Engineer: What is the target, and where is the site?

Analyst: It is a DUF429 domain-containing protein from Thermoprotei, possibly a single domain of it. The site is a helical stretch and the loops on either side. Structures and binding outcomes alike are computed here, not measured.

Engineer: The target sequence is: MIKVVAGVDLAASTKKSTAICLMTLELYAETYKVKKDEEIIKLIVESGAKIVGIDAPLSFPISGLYRDCDLELLRHGIRLFPPLLGPMKALTARGIKLKNKLEDAGIQVYEVFPGGTQDVLGLPRKKKGKQQLLRGLQNLGIKGLSEECSLDELDAATAALTIVLYVKGLAEKVEGENCLILLPCPEARSKLQNVSKT

Our starting nanobody, numbered sequentially along the chain, is: EVQLVESGGGLVQAGESLRLSCAASGSLSDLLLVGWYRQPPGKQREGVAAILRDGEAVYAESVKGRFAISKANAKNTVYLQMNSLRPEDTAVYYCKVELKRGGYWGQGTQVTVSS

In silico complex, binder last:
């Protein structure tokens, strides 16, 4: 029985904090900031989460600047940056390493893209500011987030929400040759709001 | 089909500038993005910059602040302005056009930056 899931807004290096959100299927959220991979793994394992969404590319493009999954998101009007440019190489390498370690601990790992989830759910991205994103997540029924959450913690909560939606059958797999990204179904927002009324 | 012609490469001194062009034949109405890649001598091809159909651009860290990608939709042409060139920028430069119907590569243009 799945009681809790995790979302990770992975930093490209251990010099910067990584945000983690633990979320119940009833949308109770608790956020954390840690730096080391070992701390991330310990937190997730001790929580009992068996499914984790990581906000990082979990594979490199076979050729070119984009993976098949990235191009598919672009075809659907979801804007994103190439995984091979700038600090994204380091982020991708860290993400793959973290995925492998979590899978060795018996945890299912999916790549998520909080910006894509925000677009599909009608939530504001970064340029609308922290308060509008926080309010949007709260209006979807997420509890336990506060004014003190950083933007990274709100992205981790969005990552965890994507996994909750997947468990509820309200997300789809965007697949390519060497990649898979979870993305909410178009109807996910309305179905979340109908359930929260009851 | 789409054919791509790169031009504007050559030999320059460190600190100088070059502007590369990638002219496309055929329709770009289903354009997703255009990317510039380079292959330094003896190394694998690497991404340099990309521009989305809405004009948003992204760059490799090694060129950010020195290179600028742009497009002229009326001319079906994408440009790479390369400023403050360094010897390590020496490479064959390729453009790639990603369309909904498929991706297309240019033949490449040589850029050599001498110290």
């Amino acid at each position: 029985m799945i009681k809790v899931v995790a979302g990770v807004d992975l930093a490209a290096s251990t010099k910067k904090s990584t945000a983690i959100c633990l979320m119940t299927l009833e949308l109770y959220a608790e956020t954390y900031k840690v730096k080391k991979d070992e701390e991330i793994i310990k937190l997730i394992v001790e929580s009992g989460a068996k499914i984790v969404g990581i906000d990082a590319p979990l594979s490199f493009p076979i050729s070119g600047l984009y993976r098949d999954c990235d191009l598919e998101l672009l075809r659907h009007g979801i804007r994103l940056f190439p995984p091979l440019l700038g600090p994204m190489k380091a982020l991708t390498a860290r993400g793959i390493k973290l995925k492998n370690k979590l899978e060795d601990a018996g945890i299912q790992v999916y790549e998520v893209f909080p910006g894509g989830t925000q677009d599909v759910l009608g939530l504001p991205r970064k340029k609308k500011g922290k308060q509008q994103l926080l309010r949007g997540l709260q209006n979807l029924g997420i509890k336990g987030l506060s004014e003190e959450c950083s933007l990274d913690e709100l992205d981790a909560a969005t990552a965890a929400l994507t996994i909750v939606l997947y468990v509820k059958g309200l997300a789809e797999k965007v697949e390519g040759e060497n990649c898979l990204i979870l993305l909410p179904c178009p109807e996910a927002r309305s179905k979340l709001q109908n359930v929260s009324k009851t | 089909e789409v054919q791509l012609v790169e031009s504007g490469g050559g030999l320059v001194q460190a600190g100088e500038s070059l502007r590369l062009s990638c002219a496309a034949s055929g329709s770009l109405s289903d354009l997703l993005l255009v990317g510039w890649y380079r292959q330094p001598p003896g190394k694998q091809r690497e991404g340099v910059a990309a521009i989305l159909r809405d004009g948003e651009a992204v760059y490799a860290e090694s060129v950010k602040g020195r290179f600028a990608i742009s497009k002229a939709n009326a001319k079906n042409t994408v440009y790479l302005q390369m400023n403050s060139l360094r010897p390590e920028d020496t490479a064959v430069y390729y453009c790639k056009v990603e369309l909904k119907r498929g991706g297309y590569w240019g033949q490449g243009t040589q850029v050599t930056v001498s110290s």

Is predicted binding lower or higher after swapping the binder's Leu32 to Gln, in CDR1?

Analyst: The starting design, our reference, has no reliable pose, so Leu32 has no known partners. Predicted binding is lower. The variant is just as hard to place, so contacts cannot say why.

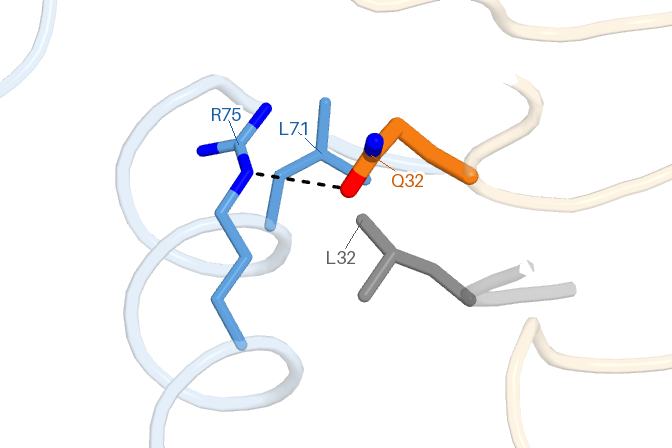
Leu32 to Gln with target Leu71 and Arg75, showing the old side chain in gray, the new one in orange and target residues in blue. Only one of the repeated predictions is pictured each time, with dashes for its possible hydrogen bonds; the text counts only contacts that most of the models share.

Engineer: Weaker or stronger: Leu32 to Tyr, with Glu56 to Ile in CDR2 and Lys100 to Gln in CDR3?

Analyst: None of the old residues has dependable contacts. The prediction is weaker. The pose stays uncertain, and no single swap can be blamed.

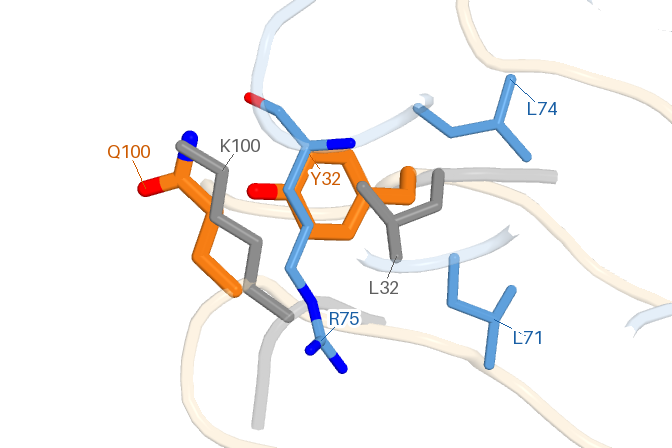
Leu32 to Tyr and Lys100 to Gln, with target Leu71, Leu74 and Arg75.

Engineer: Does Glu56 to Phe make a better or a worse binder?

Analyst: Glu56 has no established partner. The model predicts a far better binder, and this becomes the reference. A credible pose appears, with Phe56 against target Pro82. Aromatic rings stack well on proline, which may help settle CDR2.

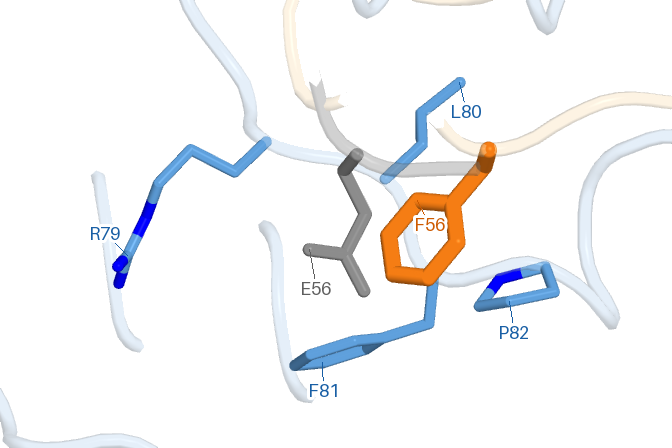
Glu56 to Phe, with target Arg79, Leu80, Phe81 and Pro82.

Engineer: Would Glu98 to Asp, in CDR3, bind any differently from the reference?

Analyst: Glu98 rests on target Leu71 and forms a salt bridge with target Arg75. Yes, the variant is predicted to bind more weakly. Asp98 keeps Leu71 but loses the bridge, probably because it is one carbon shorter, and nothing here compensates.

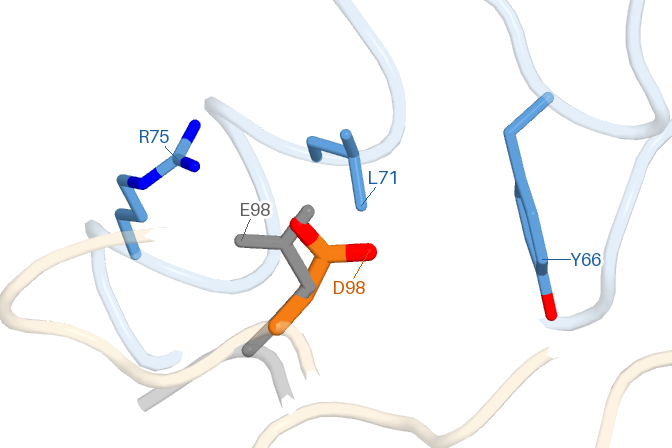
Glu98 to Asp, with target Tyr66, Leu71 and Arg75.

Engineer: Is binding lower or higher after Val58 to Phe, in CDR2?

Analyst: Val58 touches target Leu85. Predicted binding is higher, so the swap joins Phe56 in the reference. Phe58 lies against target Leu65 and Tyr66 instead, and binder Glu98 now packs on Tyr66 too. The larger ring seems to cover hydrophobic surface beyond valine's reach.

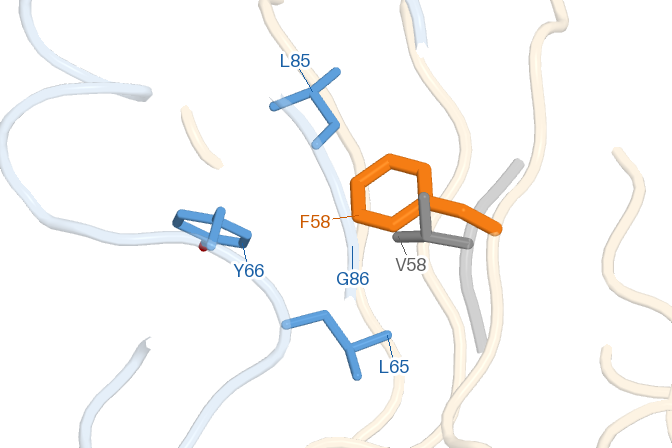
Val58 to Phe, with target Leu65, Tyr66, Leu85 and Gly86.

Engineer: Weaker or stronger: Phe56 to Ser, Phe58 to Leu and Glu98 to Tyr together?

Analyst: On the target, Phe56 covers Pro82, and Phe58 covers Leu65 and Tyr66. Glu98 hydrogen-bonds to Tyr66, packs on it and Leu71, and pairs with Arg75. Far weaker, the model says, with no trustworthy pose. Losing two rings and a charge could all matter, but their effects cannot be separated.

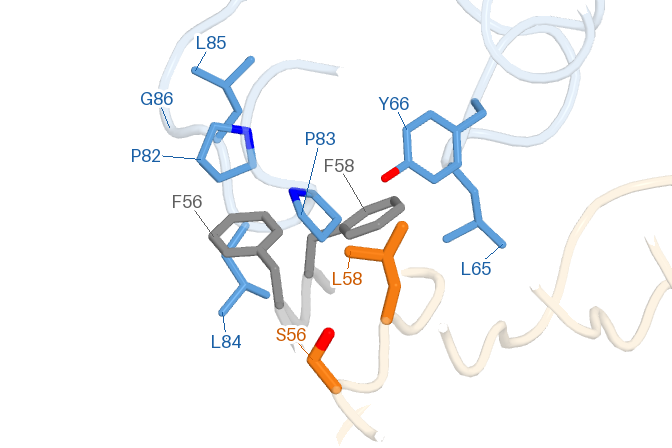
Phe58 to Leu and Phe56 to Ser, with target residues including Leu65, Tyr66, Pro82 and Leu85.

Engineer: Better or worse with Leu52 to Tyr in CDR2, plus Glu98 to Asp and Gly103 to Ser in CDR3?

Analyst: Leu52 only grazes target Leu74, Glu98 holds target Tyr66, Leu71 and Arg75, and Gly103 has no consistent partner. The predicted binder is better, and all three swaps enter the reference.

Tyr52 packs against target Leu74 and Arg79. Asp98 keeps the Tyr66 hydrogen bond and the Leu71 contact but gives up the salt bridge. Target Arg75 instead hydrogen-bonds to Ser103 and the backbone of binder Leu99. These gains may offset the lost bridge, since Asp98 alone was unfavorable earlier, but credit belongs to the set.

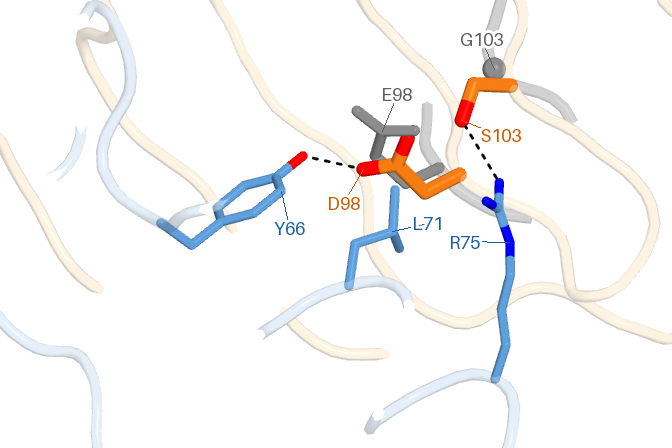
Glu98 to Asp and Gly103 to Ser, with target Tyr66, Leu71 and Arg75.

Engineer: Would Leu33 to Met, in CDR1, change binding?

Analyst: Leu33 sits against target Tyr66 and Leu74. Yes, weaker binding is expected. Met33 touches the same pair, so the contacts leave this unexplained. Perhaps branched leucine fits more snugly than flexible methionine.

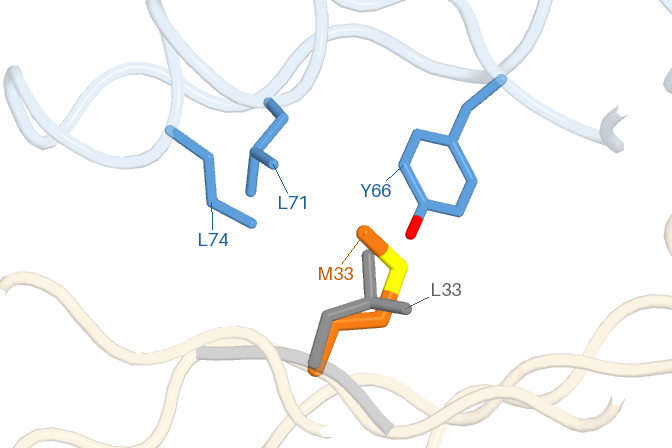
Leu33 to Met, with target Tyr66, Leu71 and Leu74.

Engineer: Lower or higher after Tyr52 to Lys?

Analyst: Tyr52 spans target Leu74 and Arg79. Predicted binding is far lower. Lys52 loses both and hydrogen-bonds to the backbone of target Leu80, while binder Phe56 regains its packing on Pro82. That apparently cannot replace the ring's broad contact, and a positive charge near Arg79 may add repulsion.

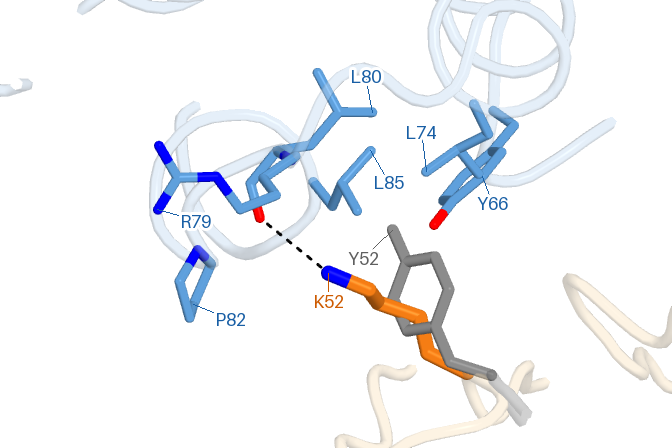
Tyr52 to Lys, with target residues including Leu74, Arg79, Leu80 and Pro82.

Engineer: Weaker or stronger: Leu32 to Arg, Phe56 to Ile and Phe58 to Tyr?

Analyst: In this reference, Leu32 packs on target Leu74 and Arg75, Phe56 just brushes target Arg79 and Pro82, and Phe58 contacts target Leu65, Tyr66 and Pro82. The variant is computed to be far weaker, and its position becomes uncertain. Arg32 might repel Arg75, but any of the swaps could be responsible.

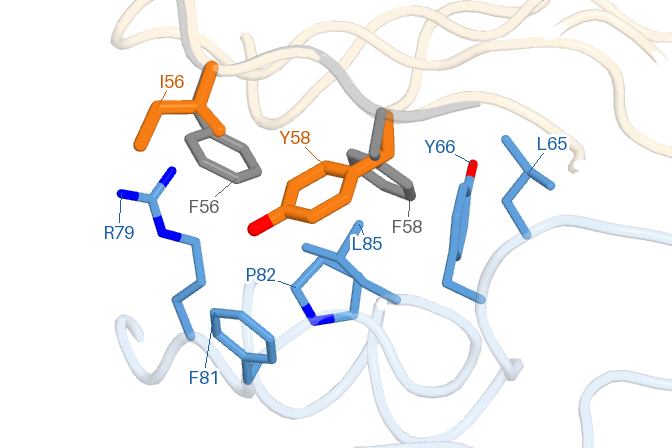
Phe58 to Tyr and Phe56 to Ile, laid onto the earlier design's pose, with target residues including Leu65, Tyr66, Arg79 and Pro82.

Engineer: Does Leu32 to Thr give a better or a worse binder?

Analyst: Leu32 leans on Leu74 and Arg75 in the target's helix. A far worse one is predicted, with no dependable pose. Threonine is shorter and more polar, so it probably cannot supply the same nonpolar contact.

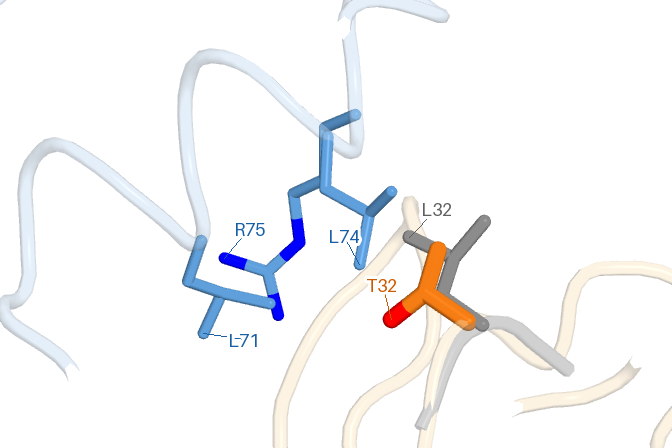
Leu32 to Thr, laid onto the earlier design's pose, with target Leu71, Leu74 and Arg75.

Engineer: Would Leu33 to Asp bind any differently?

Analyst: Leu33 bridges target Tyr66 and Leu74. Yes, far more weakly in the model, which can no longer place the binder reliably. Burying a charge against those side chains is likely costly, and would explain why nonpolar methionine did less harm.

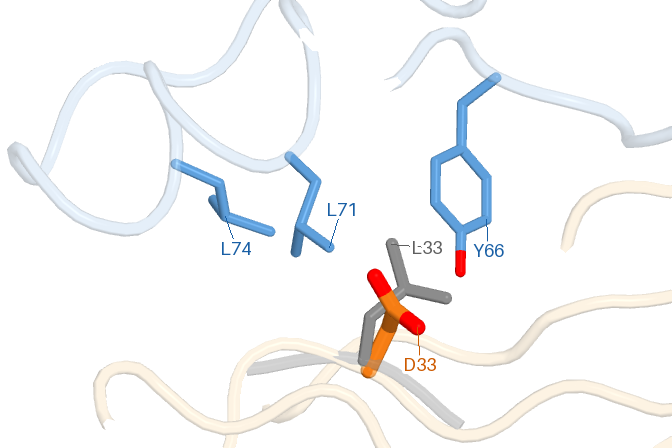
Leu33 to Asp, laid onto the earlier design's pose, with target Tyr66, Leu71 and Leu74.

Engineer: Is binding lower or higher with Leu32 to Tyr alone?

Analyst: That again replaces the contact with target Leu74 and Arg75. Predicted binding is far lower, and the pose is unresolved. With Gln and Thr also unfavorable, the position seems to need both leucine's size and its nonpolar character.

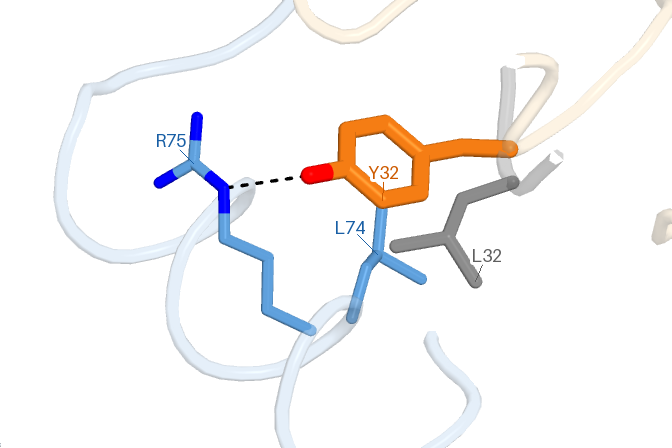
Leu32 to Tyr, with target Leu74 and Arg75.

Engineer: Weaker or stronger: Asp98 to Phe?

Analyst: Asp98 hydrogen-bonds to target Tyr66 and touches target Leu71. The prediction is far weaker, without a convincing pose. Phenylalanine cannot make the hydrogen bond that both Asp and Glu can, and its bulk may crowd the site.

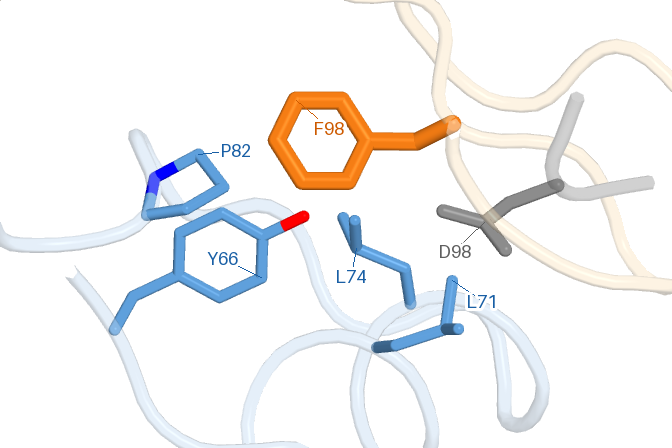
Asp98 to Phe, with target Tyr66, Leu71, Leu74 and Pro82.

Engineer: Is the binder better or worse with Leu99 to Gln, in CDR3?

Analyst: Leu99 meets target Arg75 through a backbone hydrogen bond. It is predicted to be far worse. Gln99 keeps that bond, so target contacts do not account for the drop. Leucine may help hold the loop in shape.

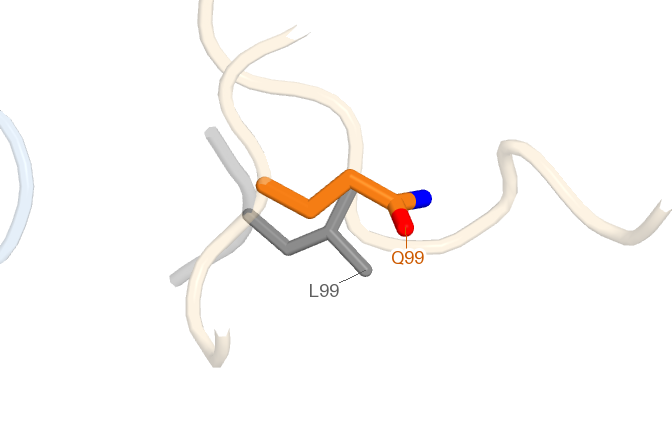
Leu99 to Gln, with no target residue close enough to be drawn.

Engineer: Would Phe58 to Glu bind differently from the reference?

Analyst: Phe58 lies across target Leu65, Tyr66 and Pro82. Yes, far more weakly by prediction, and no clear pose remains. A carboxylate likely suits this hydrophobic patch poorly, whereas even small, nonpolar valine allowed a pose.

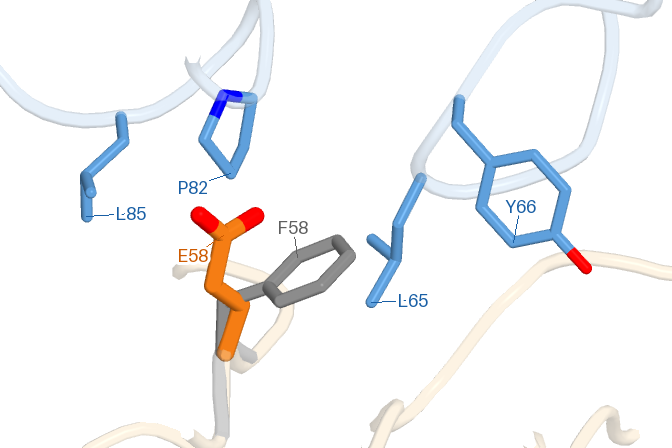
Phe58 to Glu, laid onto the earlier design's pose, with target Leu65, Tyr66, Pro82 and Leu85.

Engineer: Which design comes out best overall?

Analyst: The reference carrying Tyr52, Phe56, Phe58, Asp98 and Ser103. It is predicted to bind far better than the start, with a confidently modelled interface.

Its sequence is: EVQLVESGGGLVQAGESLRLSCAASGSLSDLLLVGWYRQPPGKQREGVAAIYRDGFAFYAESVKGRFAISKANAKNTVYLQMNSLRPEDTAVYYCKVDLKRGSYWGQGTQVTVSS

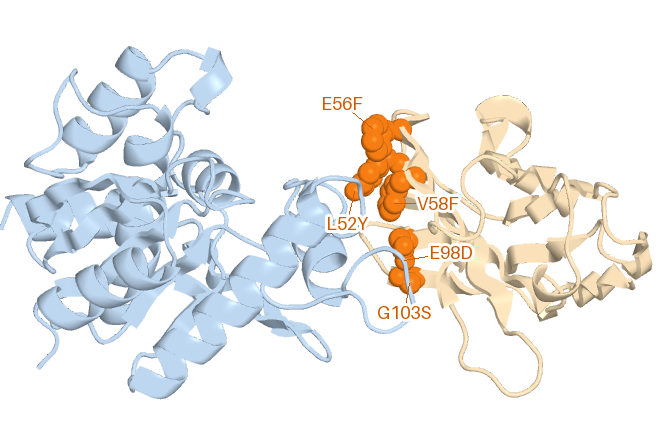
The final complex, with the target pale blue, the binder pale orange and side chains that differ from the start as orange spheres.

Engineer: What does this target want from a binder?

Analyst: The predictions favor a hydrophobic center with polar contacts around it. Binder Leu32 and Leu33 cover target Leu74, reaching Arg75 and Tyr66 respectively. Aromatic rings suit position 52, against target Leu74 and Arg79, and position 58, against Leu65, Tyr66 and Pro82. Phe56 first brought a credible pose, though it ends up making little contact.

Among the polar contacts, an acidic residue at 98 and framework Tyr37 hydrogen-bond to target Tyr66, while Ser103 and the Leu99 backbone hold target Arg75. Binder Asp54 forms a salt bridge with target Arg79, and binder Gly47 bonds backbone to backbone with target Ser63, though Tyr37, Gly47 and Asp54 were never varied.

The predictions argue against charges at 33, 52 or 58, polar or bulky replacements for Leu32, a ring at 98, and shortening Glu98 without other support for Arg75. They also favor keeping Leu33 and Leu99, even over replacements that preserve the same contacts.